Client: The site I want to cover on this flavin reductase, from Alcaligenaceae, poses a chemical problem. It is a greasy patch of leucine, proline, valine and isoleucine, so it calls for oily side chains, yet arginines and a glutamine sit at its edge and want polar or acidic partners. A small helical binder has to serve both. Here are the two chains.

Target sequence: MDKIKDAVDRAAFLEAMRCAVSSVTVVTTDGPAGRAGLTISAMCSLSADPPAVLVCINRLSPVLGIIQANGNFCVNLLGLEHRKVADVFAGRIPALRNDRFACAQWERGATGAPALVDALTALDCELVSHTSFASHEVLIGRVVDLRMRHQDPLIYVDRSYYGVGLRVDTEGATQ

Starting binder sequence: DDDDGDDDEENQVQRNILRRIKDPLEYFLSPEGAPSFSPAELAEYRKAYRIVKDALNSDDDNYPAALDDLMERFQ

Predicted complex (target, then binder):
Amino acid sequence: MDKIKDAVDRAAFLEAMRCAVSSVTVVTTDGPAGRAGLTISAMCSLSADPPAVLVCINRLSPVLGIIQANGNFCVNLLGLEHRKVADVFAGRIPALRNDRFACAQWERGATGAPALVDALTALDCELVSHTSFASHEVLIGRVVDLRMRHQDPLIYVDRSYYGVGLRVDTEGATQ
Amino acid sequence: DDDDGDDDEENQVQRNILRRIKDPLEYFLSPEGAPSFSPAELAEYRKAYRIVKDALNSDDDNYPAALDDLMERFQ
């Protein structure tokens, strides 16, 4: 006897998510389990006191297990000049599959995680908790160090990369 | 003098990562989980499951090759 499903159709949900605007990040880690990273748009600020962010990572990605074993990750928010970095860590550049970190310059952060030298911001995190839901893991990171370089952010929407368009509020709200 | 000890610890970490991937795959492919996925997704999960099982059951402990393959598939 079949039950009627209450959830929205999966294809409709995925189509709707193409409308969501996201920062483009590369999340990186290094430590006892080795160095790894992946391009992620599922990131948000969680708290200012303490400073914390969260990221969502596919449970089938080996990078998840590496982060958990290392206990750290850096959230590297990308600028427009970093489109190649985003593509490399999204797996779109096969020539670099053996060393994705060769595409840019990295410094070792306070936690040990690689920080992109010219990142829009690099948020160096200790992993403080993680929780599974369905196909993904939610990781919470306490931000213990950061660096910034003012530049235009790289944006992801509708399966494509964009820059910031025209400012529509002239009365000075700072983003 | 640290080479052998490092290899043993590295192998254990890599095996644990593979086991952590195996668990959700078993649920995704189970009667309870499978209805939530398309046939194309299930085909990819079956390939991933074979990679994980072959690596964990191999005498060669060929964990790095399996992890590289999974990383390419599920970055």
């Amino acid at each position: 006897m079949d039950k009627i499903k209450d959830a929205v159709d999966r294809a409709a949900f995925l189509e709707a998510m193409r409308c969501a605007v996201s920062s483009v990040t590369v999340v990186t880690t290094d430590g006892p389990a080795g160095r790894a990273g992946l391009t992620i748009s599922a990131m948000c600020s969680l708290s200012a006191d303490p400073p914390a962010v969260l990221v969502c990572i596919n449970r089938l990605s080996p990078v998840l297990g590496i982060i958990q074993a290392n206990g750290n990750f850096c959230v590297n928010l990308l600028g427009l000049e970093h489109r190649k970095v985003a593509d490399v860590f999204a797996g779109r550049i096969p020539a670099l599959r053996n060393d994705r970190f060769a595409c840019a310059q990295w410094e070792r952060g306070a936690t040990g995680a690689p920080a992109l030298v010219d990142a829009l911001t690099a948020l160096d995190c200790e992993l403080v908790s993680h929780t599974s839901f369905a196909s993904h893991e939610v990781l919470i990171g306490r931000v213990v160090d950061l660096r910034m370089r003012h530049q235009d952010p790289l944006i992801y929407v509708d399966r494509s990369y964009y820059g910031v368009g025209l400012r529509v509020d002239t009365e000075g709200a700072t983003q | 003098d640290d080479d052998d000890g490092d290899d043993d610890e590295e192998n254990q970490v890599q095996r644990n990562i593979l086991r952590r991937i195996k668990d959700p795959l078993e649920y995704f492919l189970s009667p309870e989980g499978a209805p939530s996925f398309s046939p194309a997704e299930l085909a990819e999960y079956r390939k991933a499951y074979r990679i994980v099982k072959d690596a964990l059951n191999s005498d060669d402990d060929n964990y790095p090759a399996a992890l590289d393959d999974l990383m390419e598939r599920f970055q």

Consultant: Keep one caution in view: every structure and every outcome we discuss comes from computation, and nothing here has been measured. In the starting model, the binder's helix 1 lays V13, I17, I21, P24, L25 and F28 along the target, mostly around the target's L60 and P62. Helix 2 adds Y45 against L60. Helix 3 brings L67, L70 and M71 to P62, and the tail adds F74 and Q75. This design is the first parent sequence.

Client: Start with a double mutant, L25S + S36E. L25, on helix 1, packs against the target's L60, while S36, in a loop, has no steady target contact. Does the pair give the target a stronger partner than the parent sequence?

Consultant: No, a much weaker one is predicted, so the parent sequence stays. The model no longer settles on a dependable placement for the binder, so there are no new contacts to read. Trading an oily side chain for a small polar one opposite L60 is a plausible cause, but the two edits came together and this mutant can't separate them.

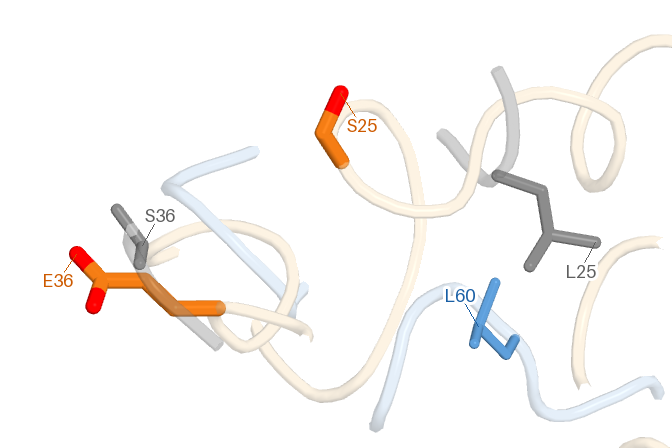
Close-up of L25S + S36E laid onto the parent's pose, with the old side chains in gray, the new ones in orange and the target's L60 in blue. These views use one predicted model apiece and draw its polar contacts as dashes; the text counts only contacts that most of the models share.

Client: Take position 36 alone, then: S36N. The serine touches nothing steadily. If that mutant were made, would it lose its grip on the target?

Consultant: No, the predicted grip stays about the same, and the parent sequence is unchanged. N36 finds no steady partner on the target either. One small polar side chain replaces another away from the contacts, which probably explains why so little changes.

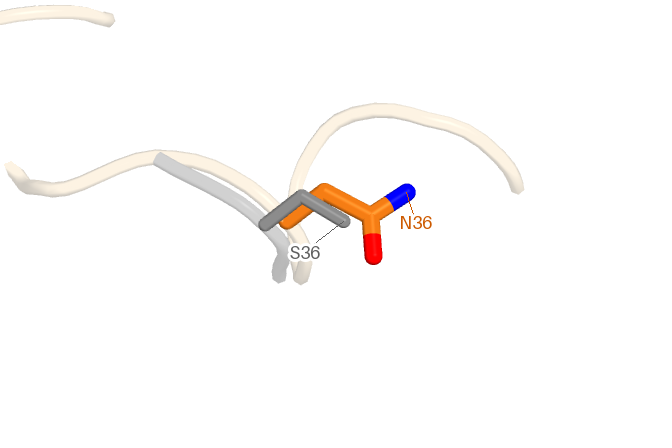
Close-up of S36N, where no target residue is close enough to be drawn.

Client: Now D68Q, on helix 3. The aspartate has no steady target contact, though the target's arginines are nearby. Could the edit give the binder a tighter hold?

Consultant: Yes, a tighter hold is predicted, and D68Q becomes part of the new parent sequence. The side chain of Q68 hydrogen-bonds to the backbone of the target's R97 and also packs against that residue. The likely reason is that glutamine is longer than aspartate and can still hydrogen-bond, so it gains a partner where the aspartate had none.

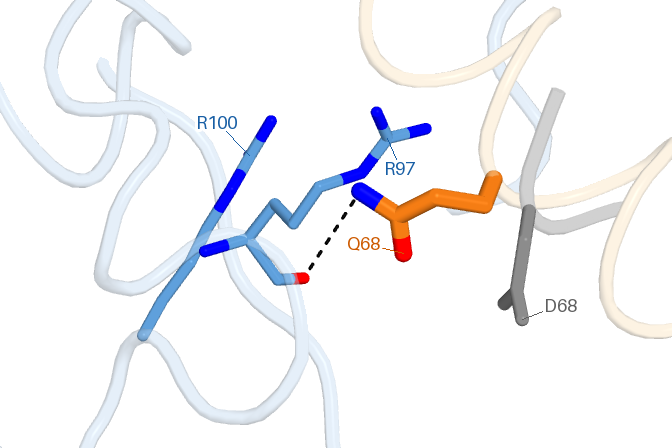
Close-up of D68Q with the target's R97 and R100.

Client: Next is the binder's last residue, Q75N. Q75 packs on the target's A90 and hydrogen-bonds to R100. How does binding shift, if at all?

Consultant: It doesn't shift noticeably in the prediction, so the parent sequence stays. N75 gives up A90 and R100 and rests on the target's L38 instead, while the neighbouring F74 picks up S61. Asparagine is the shorter side chain, so a change of partners is unsurprising. The new contacts may offset the lost ones.

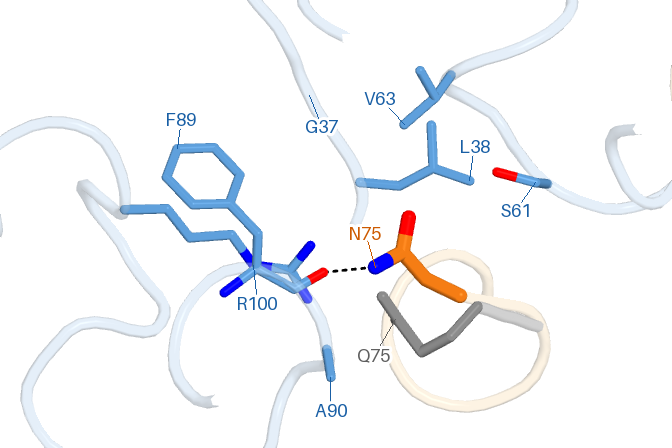
Close-up of Q75N with the target's G37, L38, S61, V63, F89, A90 and R100.

Client: What about F74Y, right beside it? F74 packs on the target's N58 and L60. Good idea or bad idea for binding?

Consultant: Neither, really: predicted binding holds steady, and the edit is not carried forward. Y74 keeps N58 and L60 and adds S61. Both side chains are large aromatic rings, which probably explains the similar result. The added hydroxyl brings no clear benefit.

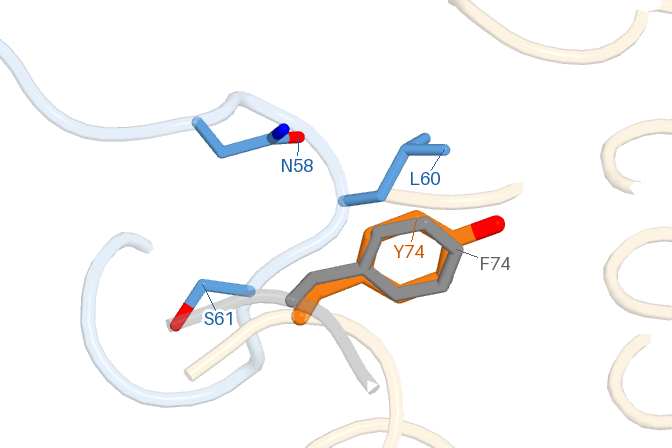
Close-up of F74Y with the target's N58, L60 and S61.

Client: Back to helix 1 with I21Y. I21 packs on the target's L60 and P62. Tag the mutant: better, worse or tie?

Consultant: Worse, and by a wide margin in the prediction. The parent sequence keeps I21. No trustworthy placement of the binder emerges, so I can't name replacement contacts. Tyrosine is much bulkier than isoleucine and carries a polar hydroxyl, so it may simply not fit where I21 sits against L60 and P62.

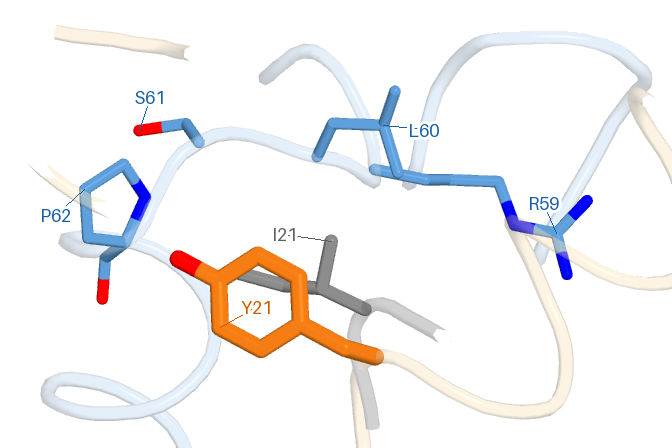
Close-up of I21Y with the target's R59, L60, S61 and P62.

Client: On helix 3, E72 forms a salt bridge with the target's R97 and packs against it. Is the E72D mutant a stronger partner than the parent sequence?

Consultant: No, an equivalent one, by prediction, and the parent sequence stands. D72 keeps both the salt bridge and the packing on R97. Aspartate is shorter but carries the same negative charge, and that shared charge is probably what matters opposite an arginine.

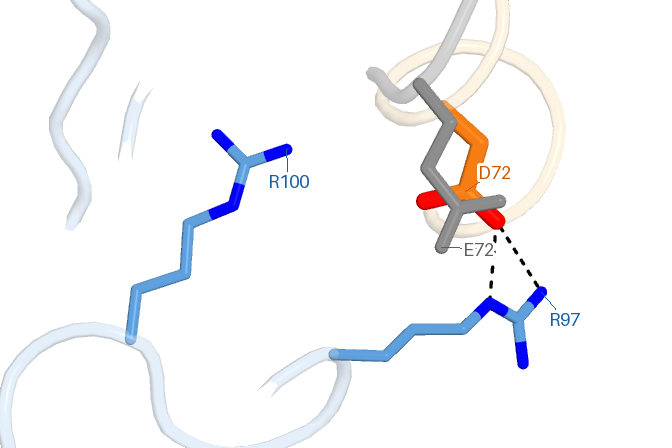
Close-up of E72D with the target's R97 and R100.

Client: One turn away is M71, which packs on the target's P62, V63 and R100. If M71I were made, would the binder lose its grip?

Consultant: Yes, the grip is predicted to loosen, so M71 stays in the parent sequence. I71 still packs on P62 but no longer reaches V63 or R100. F74 gains S61, which evidently doesn't make up for it. Isoleucine is oily too, but shorter than methionine, so lost reach is the likely reason.

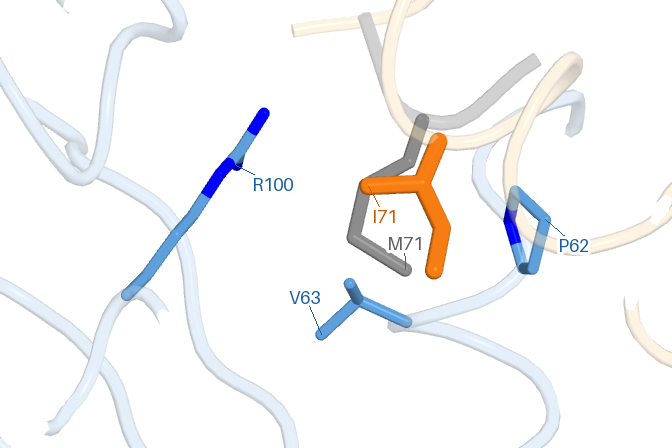
Close-up of M71I with the target's P62, V63 and R100.

Client: Then R20K on helix 1. R20 hydrogen-bonds to the target's Q68 and packs against it. Could lysine give a tighter hold?

Consultant: No, the predicted hold stays similar, and R20 remains in the parent sequence. K20 makes only glancing contact with the target's Q68, and the hydrogen bond is gone. Since the positive charge is kept and the outcome hardly moves, that one polar contact seems to contribute little here.

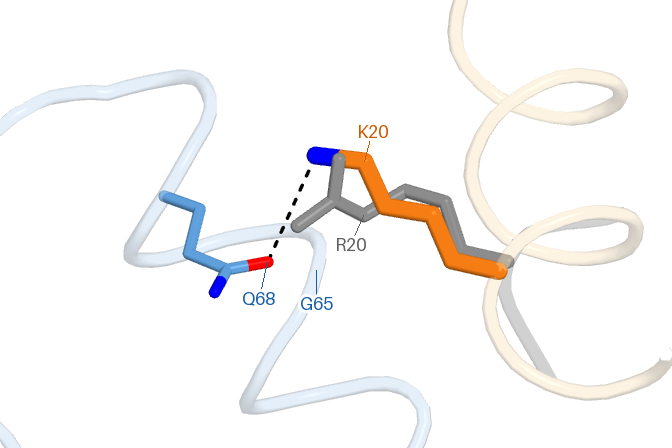
Close-up of R20K with the target's G65 and Q68.

Client: Let me return to position 25, this time by itself: L25D. The leucine still packs on the target's L60. How does binding shift?

Consultant: It shifts sharply downward in the prediction, and the parent sequence keeps L25. As with the earlier double mutant, the model finds no reliable placement. A charged side chain facing an oily leucine is a poor match, which is the likely reason. This mutant has no second edit to share the blame, so position 25 itself looks sensitive.

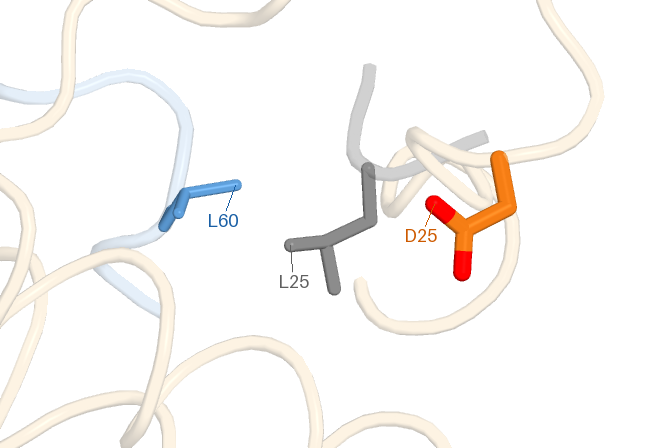
Close-up of L25D laid onto the parent's pose, with the target's L60.

Client: Now I17W, also on helix 1. I17 packs on the target's P62 and I66. Good idea or bad idea?

Consultant: Bad idea; predicted binding drops a long way, and the edit is dropped. W17 packs on P62 and its side chain hydrogen-bonds to the backbone of L60, but the whole binder shifts. V13 loses A33, R20 loses its hydrogen bond to the target's Q68, and I21 loses P62. Tryptophan is far larger than isoleucine, so it probably pushes the helix out of its place.

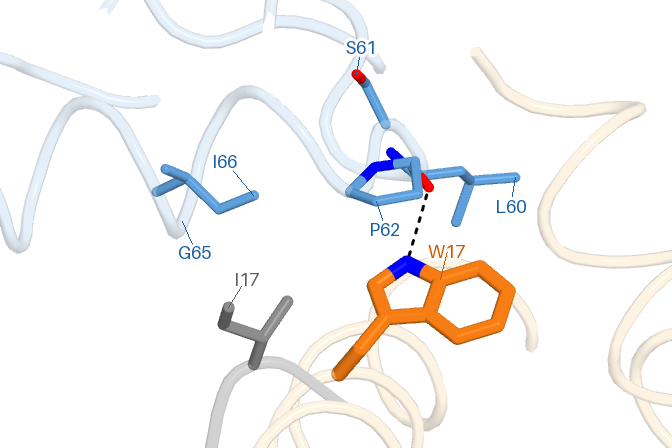
Close-up of I17W with the target's L60, S61, P62, G65 and I66.

Client: Go the other way in size, with I17A. The parent's isoleucine still touches P62 and I66. Better, worse or tie?

Consultant: Worse, in the prediction, though not as drastically as tryptophan. The parent sequence stays. A17 has no steady contact with the target. R20 again loses its hydrogen bond and P24 loses R59, while F28 gains R59. Alanine is probably too small to fill the space that isoleucine occupied.

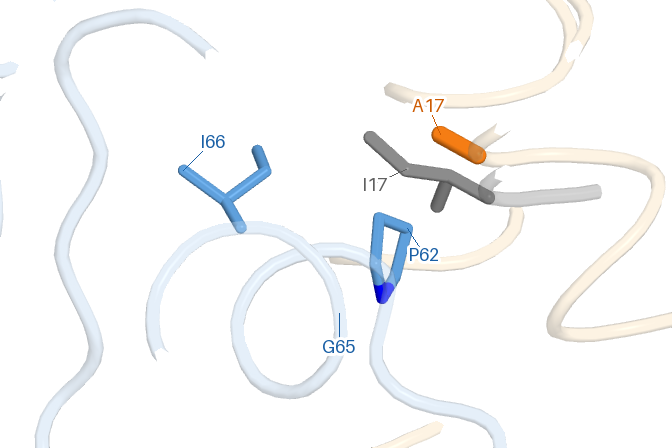
Close-up of I17A with the target's P62, G65 and I66.

Client: Over to helix 2, where Y45 packs on the target's L60. Would Y45T make a stronger partner?

Consultant: No, a far weaker one is predicted, and Y45 is kept. T45 makes no steady contact with the target. F28 picks up R59 and F74 picks up S61, yet neither rescues the mutant. Threonine is small and lacks the aromatic ring, so the cover over L60 is probably what goes missing.

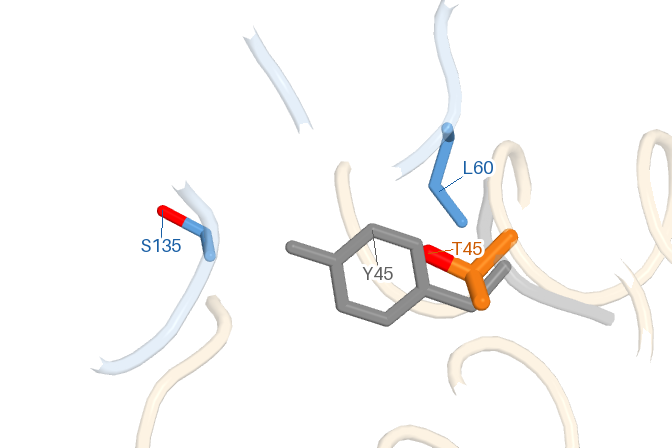
Close-up of Y45T with the target's L60 and S135.

Client: One more at position 17: I17H, again replacing contacts with P62 and I66. Does the binder lose its grip?

Consultant: Yes, the predicted grip loosens, and the parent sequence remains as it was. H17 keeps I66 but loses P62, and F28 gains R59. Histidine has reasonable bulk but is more polar than isoleucine, which probably suits this greasy spot less well.

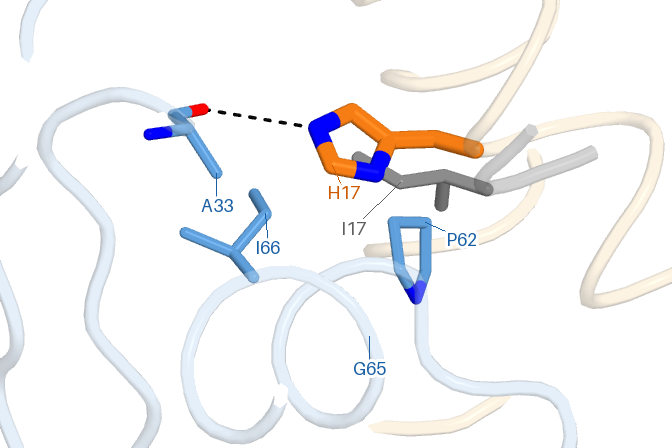
Close-up of I17H with the target's A33, P62, G65 and I66.

Client: P24V is next. P24, on helix 1, packs on the target's R59 and L60. Could valine tighten the hold?

Consultant: Yes, a tighter hold is predicted, and V24 joins Q68 in the new parent sequence. V24 keeps both R59 and L60, and F28 adds R59. That added contact is weak evidence, because it also appeared in mutants predicted to be worse. Valine is oily like proline but leaves the helix backbone free to hydrogen-bond, which may help. The contacts alone don't settle it.

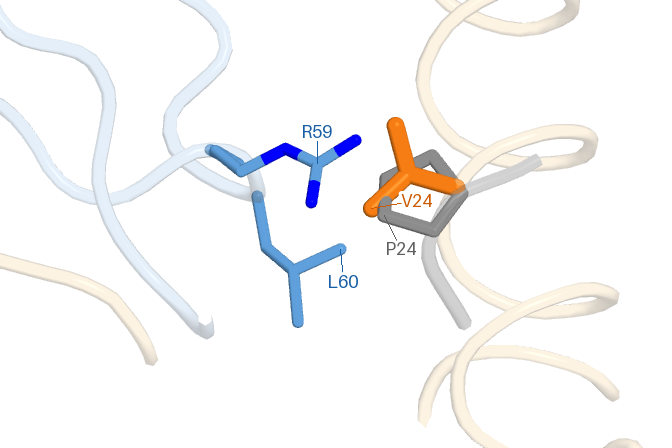
Close-up of P24V with the target's R59 and L60.

Client: Now a double mutant, I17L + N62A. I17 packs on the target's P62, G65 and I66, while N62, on helix 3, has no steady target contact. How does binding shift?

Consultant: It shifts upward in the prediction, and both edits enter the parent sequence. L17 keeps G65 and I66 but gives up P62. A62 still touches nothing steadily, and R20 now packs on G65. Leucine preserves the oily character and size of isoleucine, which fits the earlier results at position 17. Still, the gain can't be assigned to either edit, because neither was tried alone.

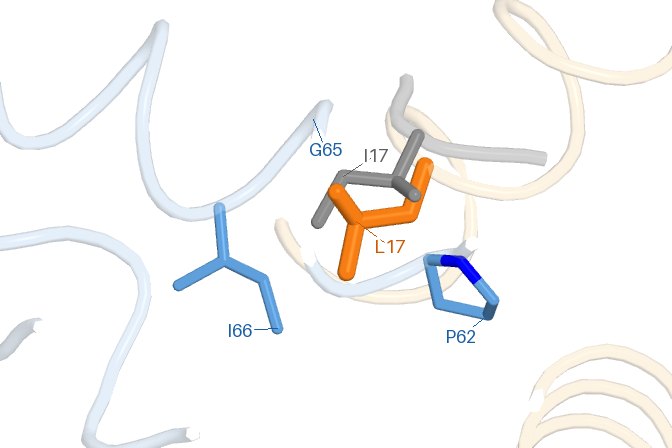
Close-up of I17L with the target's P62, G65 and I66.

Client: Last, L70M on helix 3, where L70 packs on the target's P62. Good idea or bad idea?

Consultant: Neither; predicted binding is about level, so L70 stays. M70 packs on P62 just as leucine did. Both side chains are oily and similar in size, which probably makes them interchangeable here.

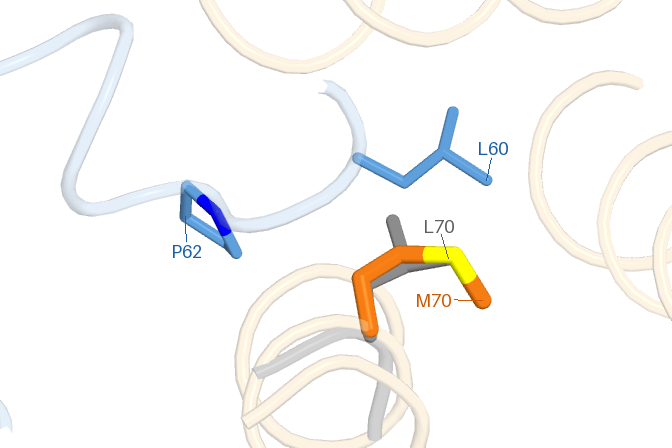
Close-up of L70M with the target's L60 and P62.

Client: So where does that leave the design?

Consultant: The best design overall is the last parent sequence, carrying I17L, P24V, N62A and D68Q. It is predicted to bind far better than the start.

Final binder sequence: DDDDGDDDEENQVQRNLLRRIKDVLEYFLSPEGAPSFSPAELAEYRKAYRIVKDALNSDDDAYPAALQDLMERFQ

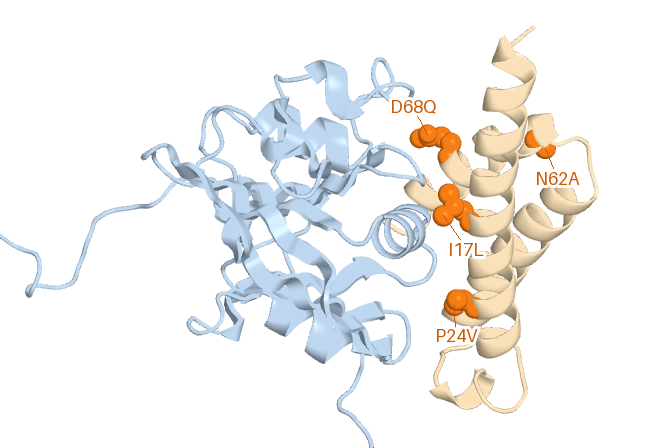
The whole final complex, with the target in pale blue, the binder in pale orange and the side chains that differ from the start as orange spheres.

Client: What does this target want from a binder, then?

Consultant: Above all, the predictions favor an unbroken oily face over the target's L60 and P62. At position 25, keep leucine: aspartate alone is strongly disfavored, and serine did badly too, though alongside S36E. At 21, isoleucine suits the site and bulky tyrosine does not. At 17, use a mid-sized aliphatic side chain. Alanine looks too small, tryptophan too large and histidine too polar, while leucine appeared in a better design, but only together with N62A.

At 45, keep the tyrosine over L60, since small threonine fares very poorly. At 71, methionine's reach past P62 to V63 and R100 seems worth more than isoleucine's shape. At 24, valine is preferred to proline, for reasons the contacts leave open.

Around the rim, an acid at 72 pairs with R97, and either glutamate or aspartate will do. Glutamine at 68 is favored over aspartate, although its contact with R97 is not among those in the final model, so hold that explanation loosely. Positions 20, 70, 74 and 75 tolerate the similar side chains tried there, and 36 accepts asparagine.

V13, F28 and L67 also touch the target but were never varied, so their importance is untested. Avoid charge or small polar groups facing L60, and avoid oversized rings where helix 1 lies close to the target.